User: How does a small helical protein grip a surface that mixes exposed hydrophobic side chains with charged ones? The target is bacterial redox-active disulfide protein 2.

Target sequence: MKIAVYGPGCANCRRLEQQTRDALTSIGLEAEVTKVEDVVAIAEAGIMRTPALGIDGKLVLQGRVPGAHELATIIAKVRDGVR

Starting minibinder: SKEKAAMALMSKKDVREYKMIKRVVKAPARKILRKYPNGPSPAEKAKVVKAIQREARRVAKANPEFDPENVLMTLATVFVMMLAAGAEHYHDND

Expert: It has to cover the greasy parts while leaving the charges a partner or access to water. All structures and outcomes here, whether gains, losses or ties, are computed estimates rather than measurements.

User: What does M10D/V80L do? The binder's Met10 lies against target Met48, Arg49 and Gln62, and its Val80 against target Ala43 and Glu44.

Expert: The pair is predicted to be deleterious. Leu80 keeps valine's partners, but Asp10 finds no steady contact. A charge may suit that partly hydrophobic spot poorly, though neither swap is isolated.

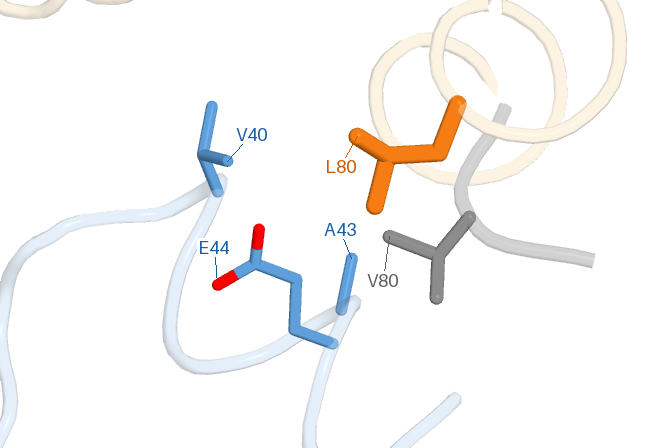
V80L near target Val40, Ala43 and Glu44, with the old side chain gray, the new one orange and target residues blue. Throughout, dashed lines are the polar contacts of just the one model drawn; the text counts only contacts that most of the models share.

User: And N70D/A76Q? Binder Asn70 hydrogen-bonds to target Arg49, and binder Ala76 rests on target Val39.

Expert: Predicted binding is much weaker. No reliable pose emerges, so contacts cannot explain why, and the starting design stays.

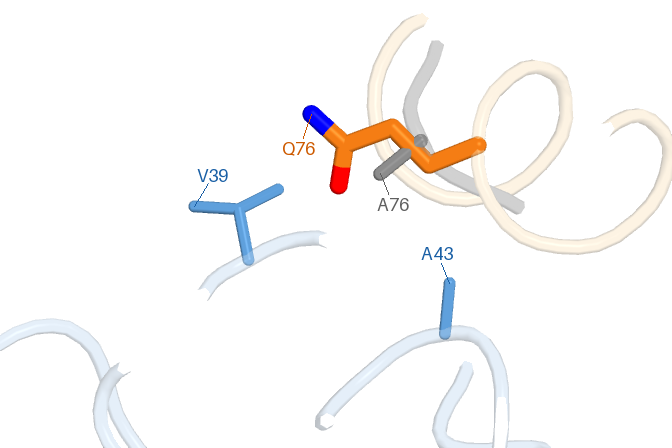
A76Q beside target Val39 and Ala43.

User: What about N70F/M73V, which replaces that asparagine and a methionine touching target Val39, Ile42 and Thr50?

Expert: This is expected to help, and becomes the best design so far. Phe70 lies against target Arg49, Val73 meets target Met48, and binder Asp67 gains a salt bridge to Arg49. An aromatic ring can suit arginine's flat, charged end, but the swaps share the credit.

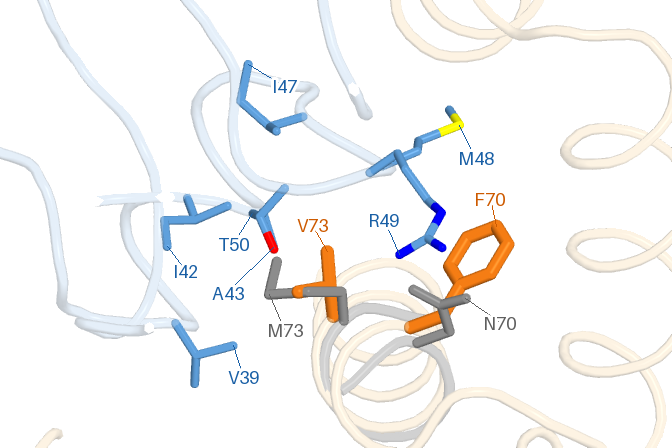
N70F/M73V among target Val39, Ile42, Met48, Arg49 and Thr50.

User: In helix 1, binder Lys2 hydrogen-bonds to the backbone of target Glu44, while nearby Leu9 touches target Leu59. How does K2Y/L9T fare?

Expert: It is predicted to be neutral and is not kept. Tyr2 bonds to the target's Ala43 backbone and Thr9 to its Gln62, while other Gln62 contacts disappear, perhaps an even trade.

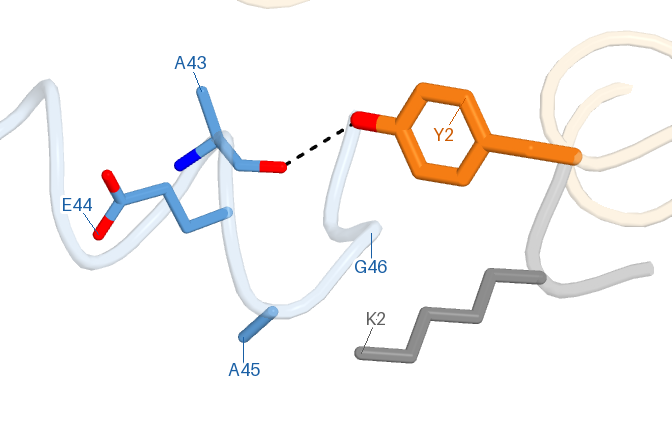
K2Y beside target Ala43, Glu44 and Gly46.

User: Binder Val73 sits on target Met48. What happens with V73I?

Expert: Predicted binding hardly changes, so valine stays. Isoleucine also reaches target Ile42 and Thr50, but touching more is not necessarily fitting better.

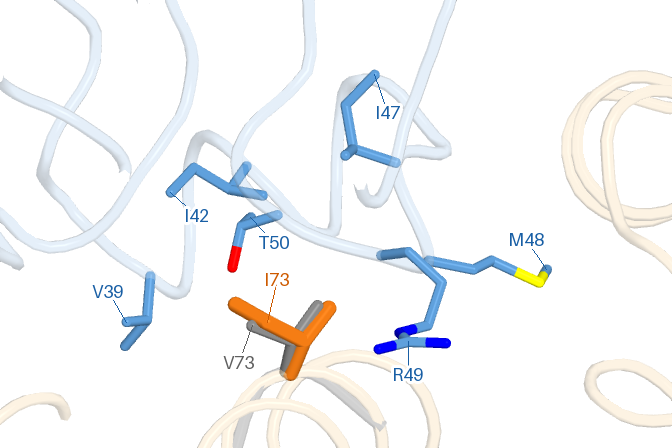
V73I near target Ile42, Met48 and Thr50.

User: And E69K? The binder's Glu69 touches target Pro8 and Cys10 and hydrogen-bonds to target Thr50.

Expert: That is expected to hurt. Lys69 retains only Cys10, probably because its amine cannot accept a hydrogen bond as the carboxylate does.

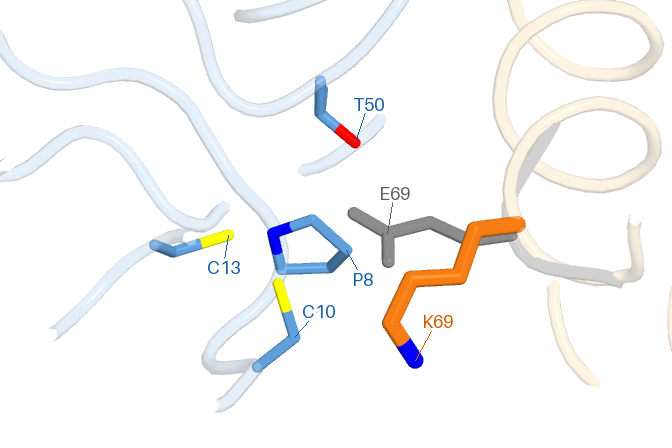
E69K near target Pro8, Cys10 and Thr50.

User: L9T/D14P changes the leucine on target Leu59 and an aspartate salt-bridged to target Arg49. What follows?

Expert: The predicted effect is neutral, and neither swap is kept. Thr9 bonds to target Gln62, while Pro14 only grazes Arg49. The bridge may be dispensable, or the new bond may compensate.

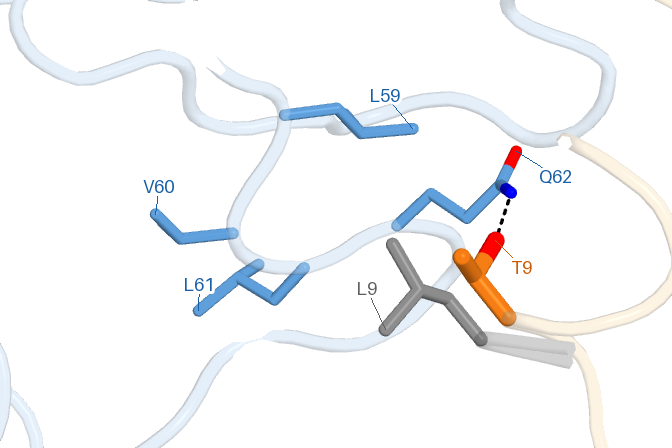
L9T beside target Leu59 and Gln62.

User: What of V49I, where the binder's helix 3 meets target Val40?

Expert: It is expected to make little difference, so valine remains. Isoleucine covers the same residue, and its extra carbon finds no new partner.

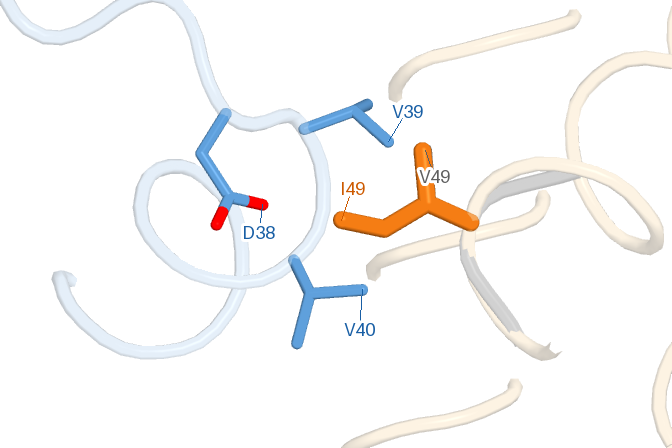
V49I against target Val40.

User: Binder Met7 just brushes target Met48 and Gln62. Does M7L matter?

Expert: It is predicted to be neutral and is set aside. Leu7 only skims Met48, apparently too distant to contribute in this pose.

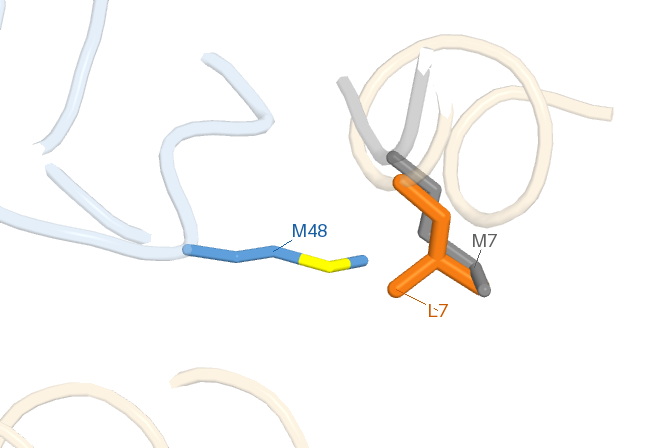
M7L near target Met48.

User: And V48A, at a binder valine that grazes target Val40?

Expert: Predicted binding is about the same, and valine stays. Alanine has no steady contact, but there was probably little to lose.

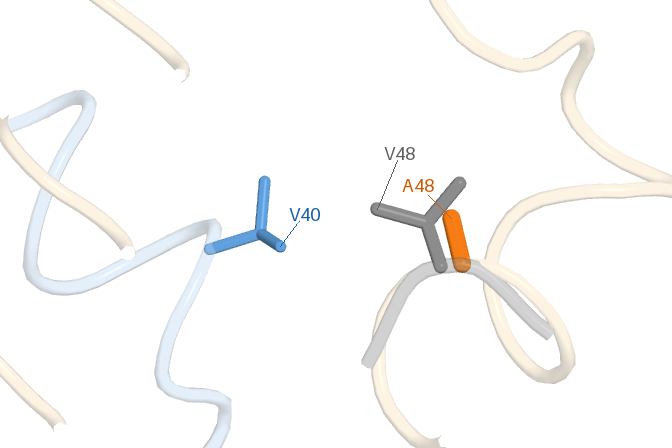
V48A near target Val40.

User: Binder Thr77 touches target Met48 and hydrogen-bonds to the backbone of target Ile47. How about T77N?

Expert: The swap is predicted to be beneficial and joins the best design so far. Asn77 keeps the backbone bond and leans on target Ala43 instead of Met48. Its longer amide may reach the backbone at a better angle.

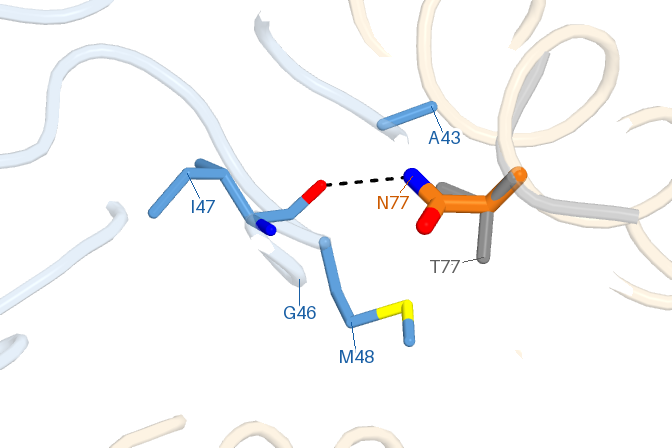
T77N among target Ala43, Ile47 and Met48.

User: What does D67R/L72M do? Binder Asp67 pairs with target Arg49, and binder Leu72 covers target Pro8 and Val39.

Expert: It is expected to hurt. Arg67 puts a positive charge beside Arg49, and Met72 loses Val39. Either repulsion or poorer packing could be responsible.

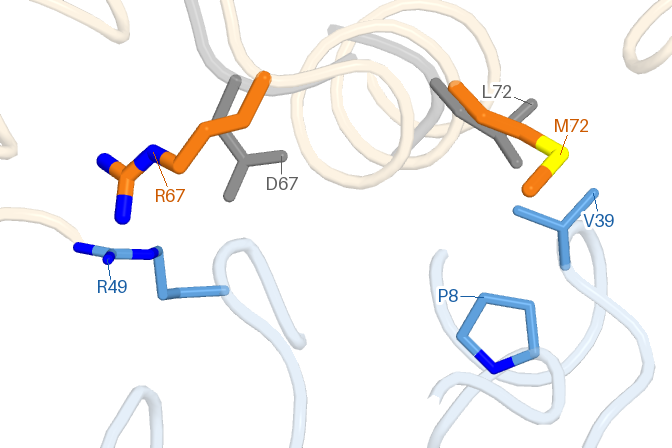
D67R/L72M near target Pro8, Val39 and Arg49.

User: And I52R/F70Q? Binder Ile52 has marginal contact with target Val39 and Val40, and binder Phe70 lies on target Arg49.

Expert: This variant is predicted to be strongly deleterious. Arg52 remains marginal. Gln70 touches Arg49 and hydrogen-bonds to target Thr50, but the binder's Asp67 bridge and its Val49 and Val73 contacts vanish. Losing the ring, or placing a charge near those target valines, may unsettle the interface.

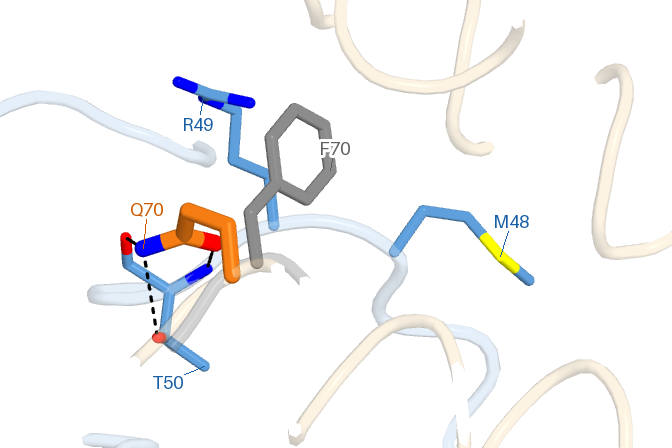
F70Q beside target Met48, Arg49 and Thr50.

User: What about M7L/M10P? Binder Met7 now grazes target Gln62, and binder Met10 rests against it.

Expert: Predicted binding is stronger, and both swaps enter the best design so far. Leu7 nestles against target Leu61, Arg64 and Ile74, and Pro10 against target Met48 and Gln62. The backbones of Leu7 and binder Ala8 bond to those of target Gln62 and Val60, while binder Lys2 and Glu3 let go. Since M7L alone was neutral earlier, proline's rigidity may be steering this segment onto the target's strand.

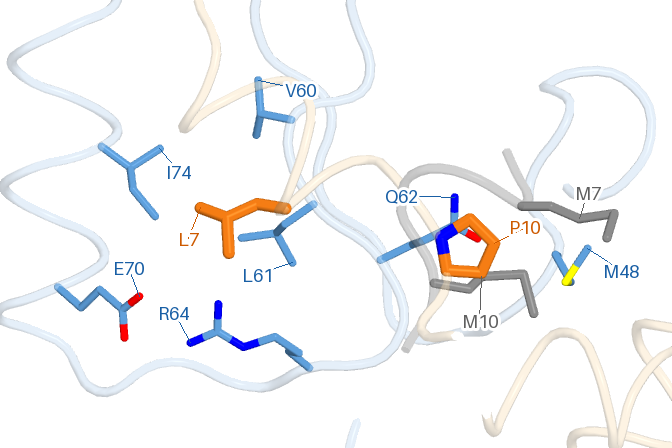
M7L/M10P near target Met48, Val60, Leu61, Gln62, Arg64 and Ile74, with the old binder overlaid on the new pose.

User: How does K45I/E69D fare? Binder Lys45 pairs with target Asp38 and touches target Val40, while binder Glu69 still meets target Pro8, Cys10 and Thr50.

Expert: Predicted binding is weaker. Ile45 cannot form the salt bridge, and Asp69 keeps only Cys10, perhaps too short to reach Thr50. Either loss could matter.

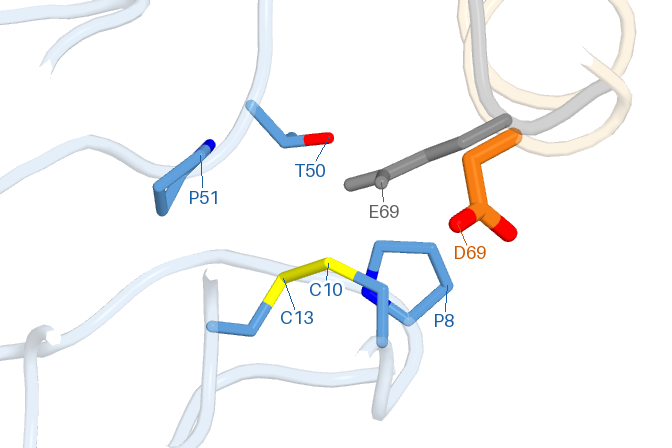
E69D near target Pro8, Cys10 and Thr50.

User: And F70N, restoring the binder's original residue where the ring now covers target Met48 and Arg49?

Expert: The reversal is expected to hurt. Asn70 touches only Arg49, which exchanges its bridge to binder Asp67 for one to binder Glu17. This lone swap suggests that the ring itself contributes.

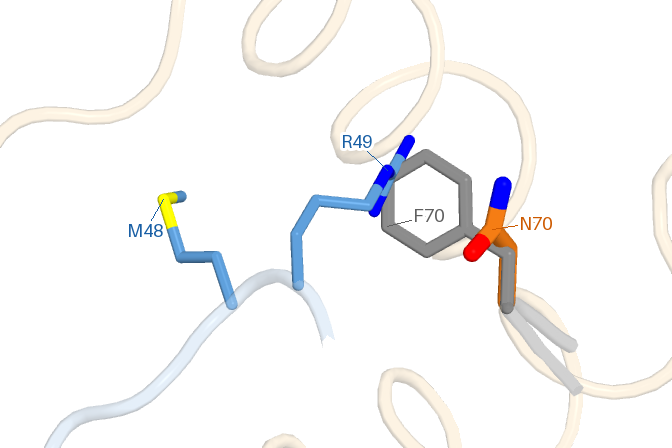
F70N beside target Met48 and Arg49.

User: Which design is best overall, and what does this target want?

Expert: The best carries M7L/M10P/N70F/M73V/T77N. Its predicted binding is much stronger than the starting design's, with a confidently modelled interface.

Its sequence: SKEKAALALPSKKDVREYKMIKRVVKAPARKILRKYPNGPSPAEKAKVVKAIQREARRVAKANPEFDPEFVLVTLANVFVMMLAAGAEHYHDND

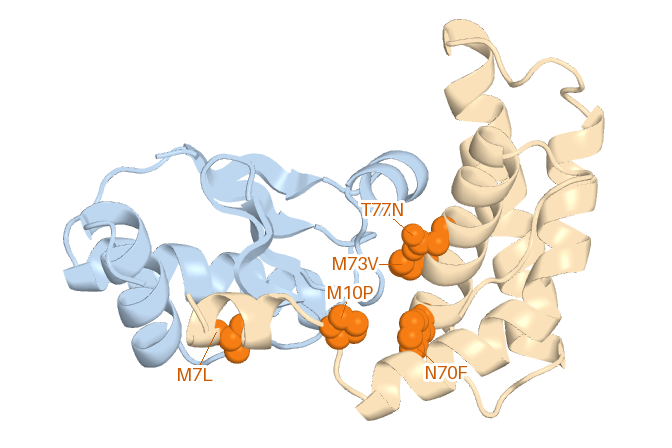
The final complex, with the target pale blue, the binder pale orange and side chains that differ from the start as orange spheres.

The predictions favor an aromatic ring at binder position 70 over target Met48 and Arg49, with acidic Asp67 nearby. They also favor Glu69 reaching target Thr50, Asn77 bonding to the target's Ile47 backbone, and Leu7 with Pro10 along the strand holding target Gln62. Valine suffices at binder positions 49 and 73.

They disfavor lysine at 69 and a return to asparagine at 70. On less certain evidence from paired swaps, they argue against a positive charge facing target Arg49, charged or bulky polar groups near target Val39, aspartate at binder position 10, and breaking the bridge from binder Lys45 to target Asp38.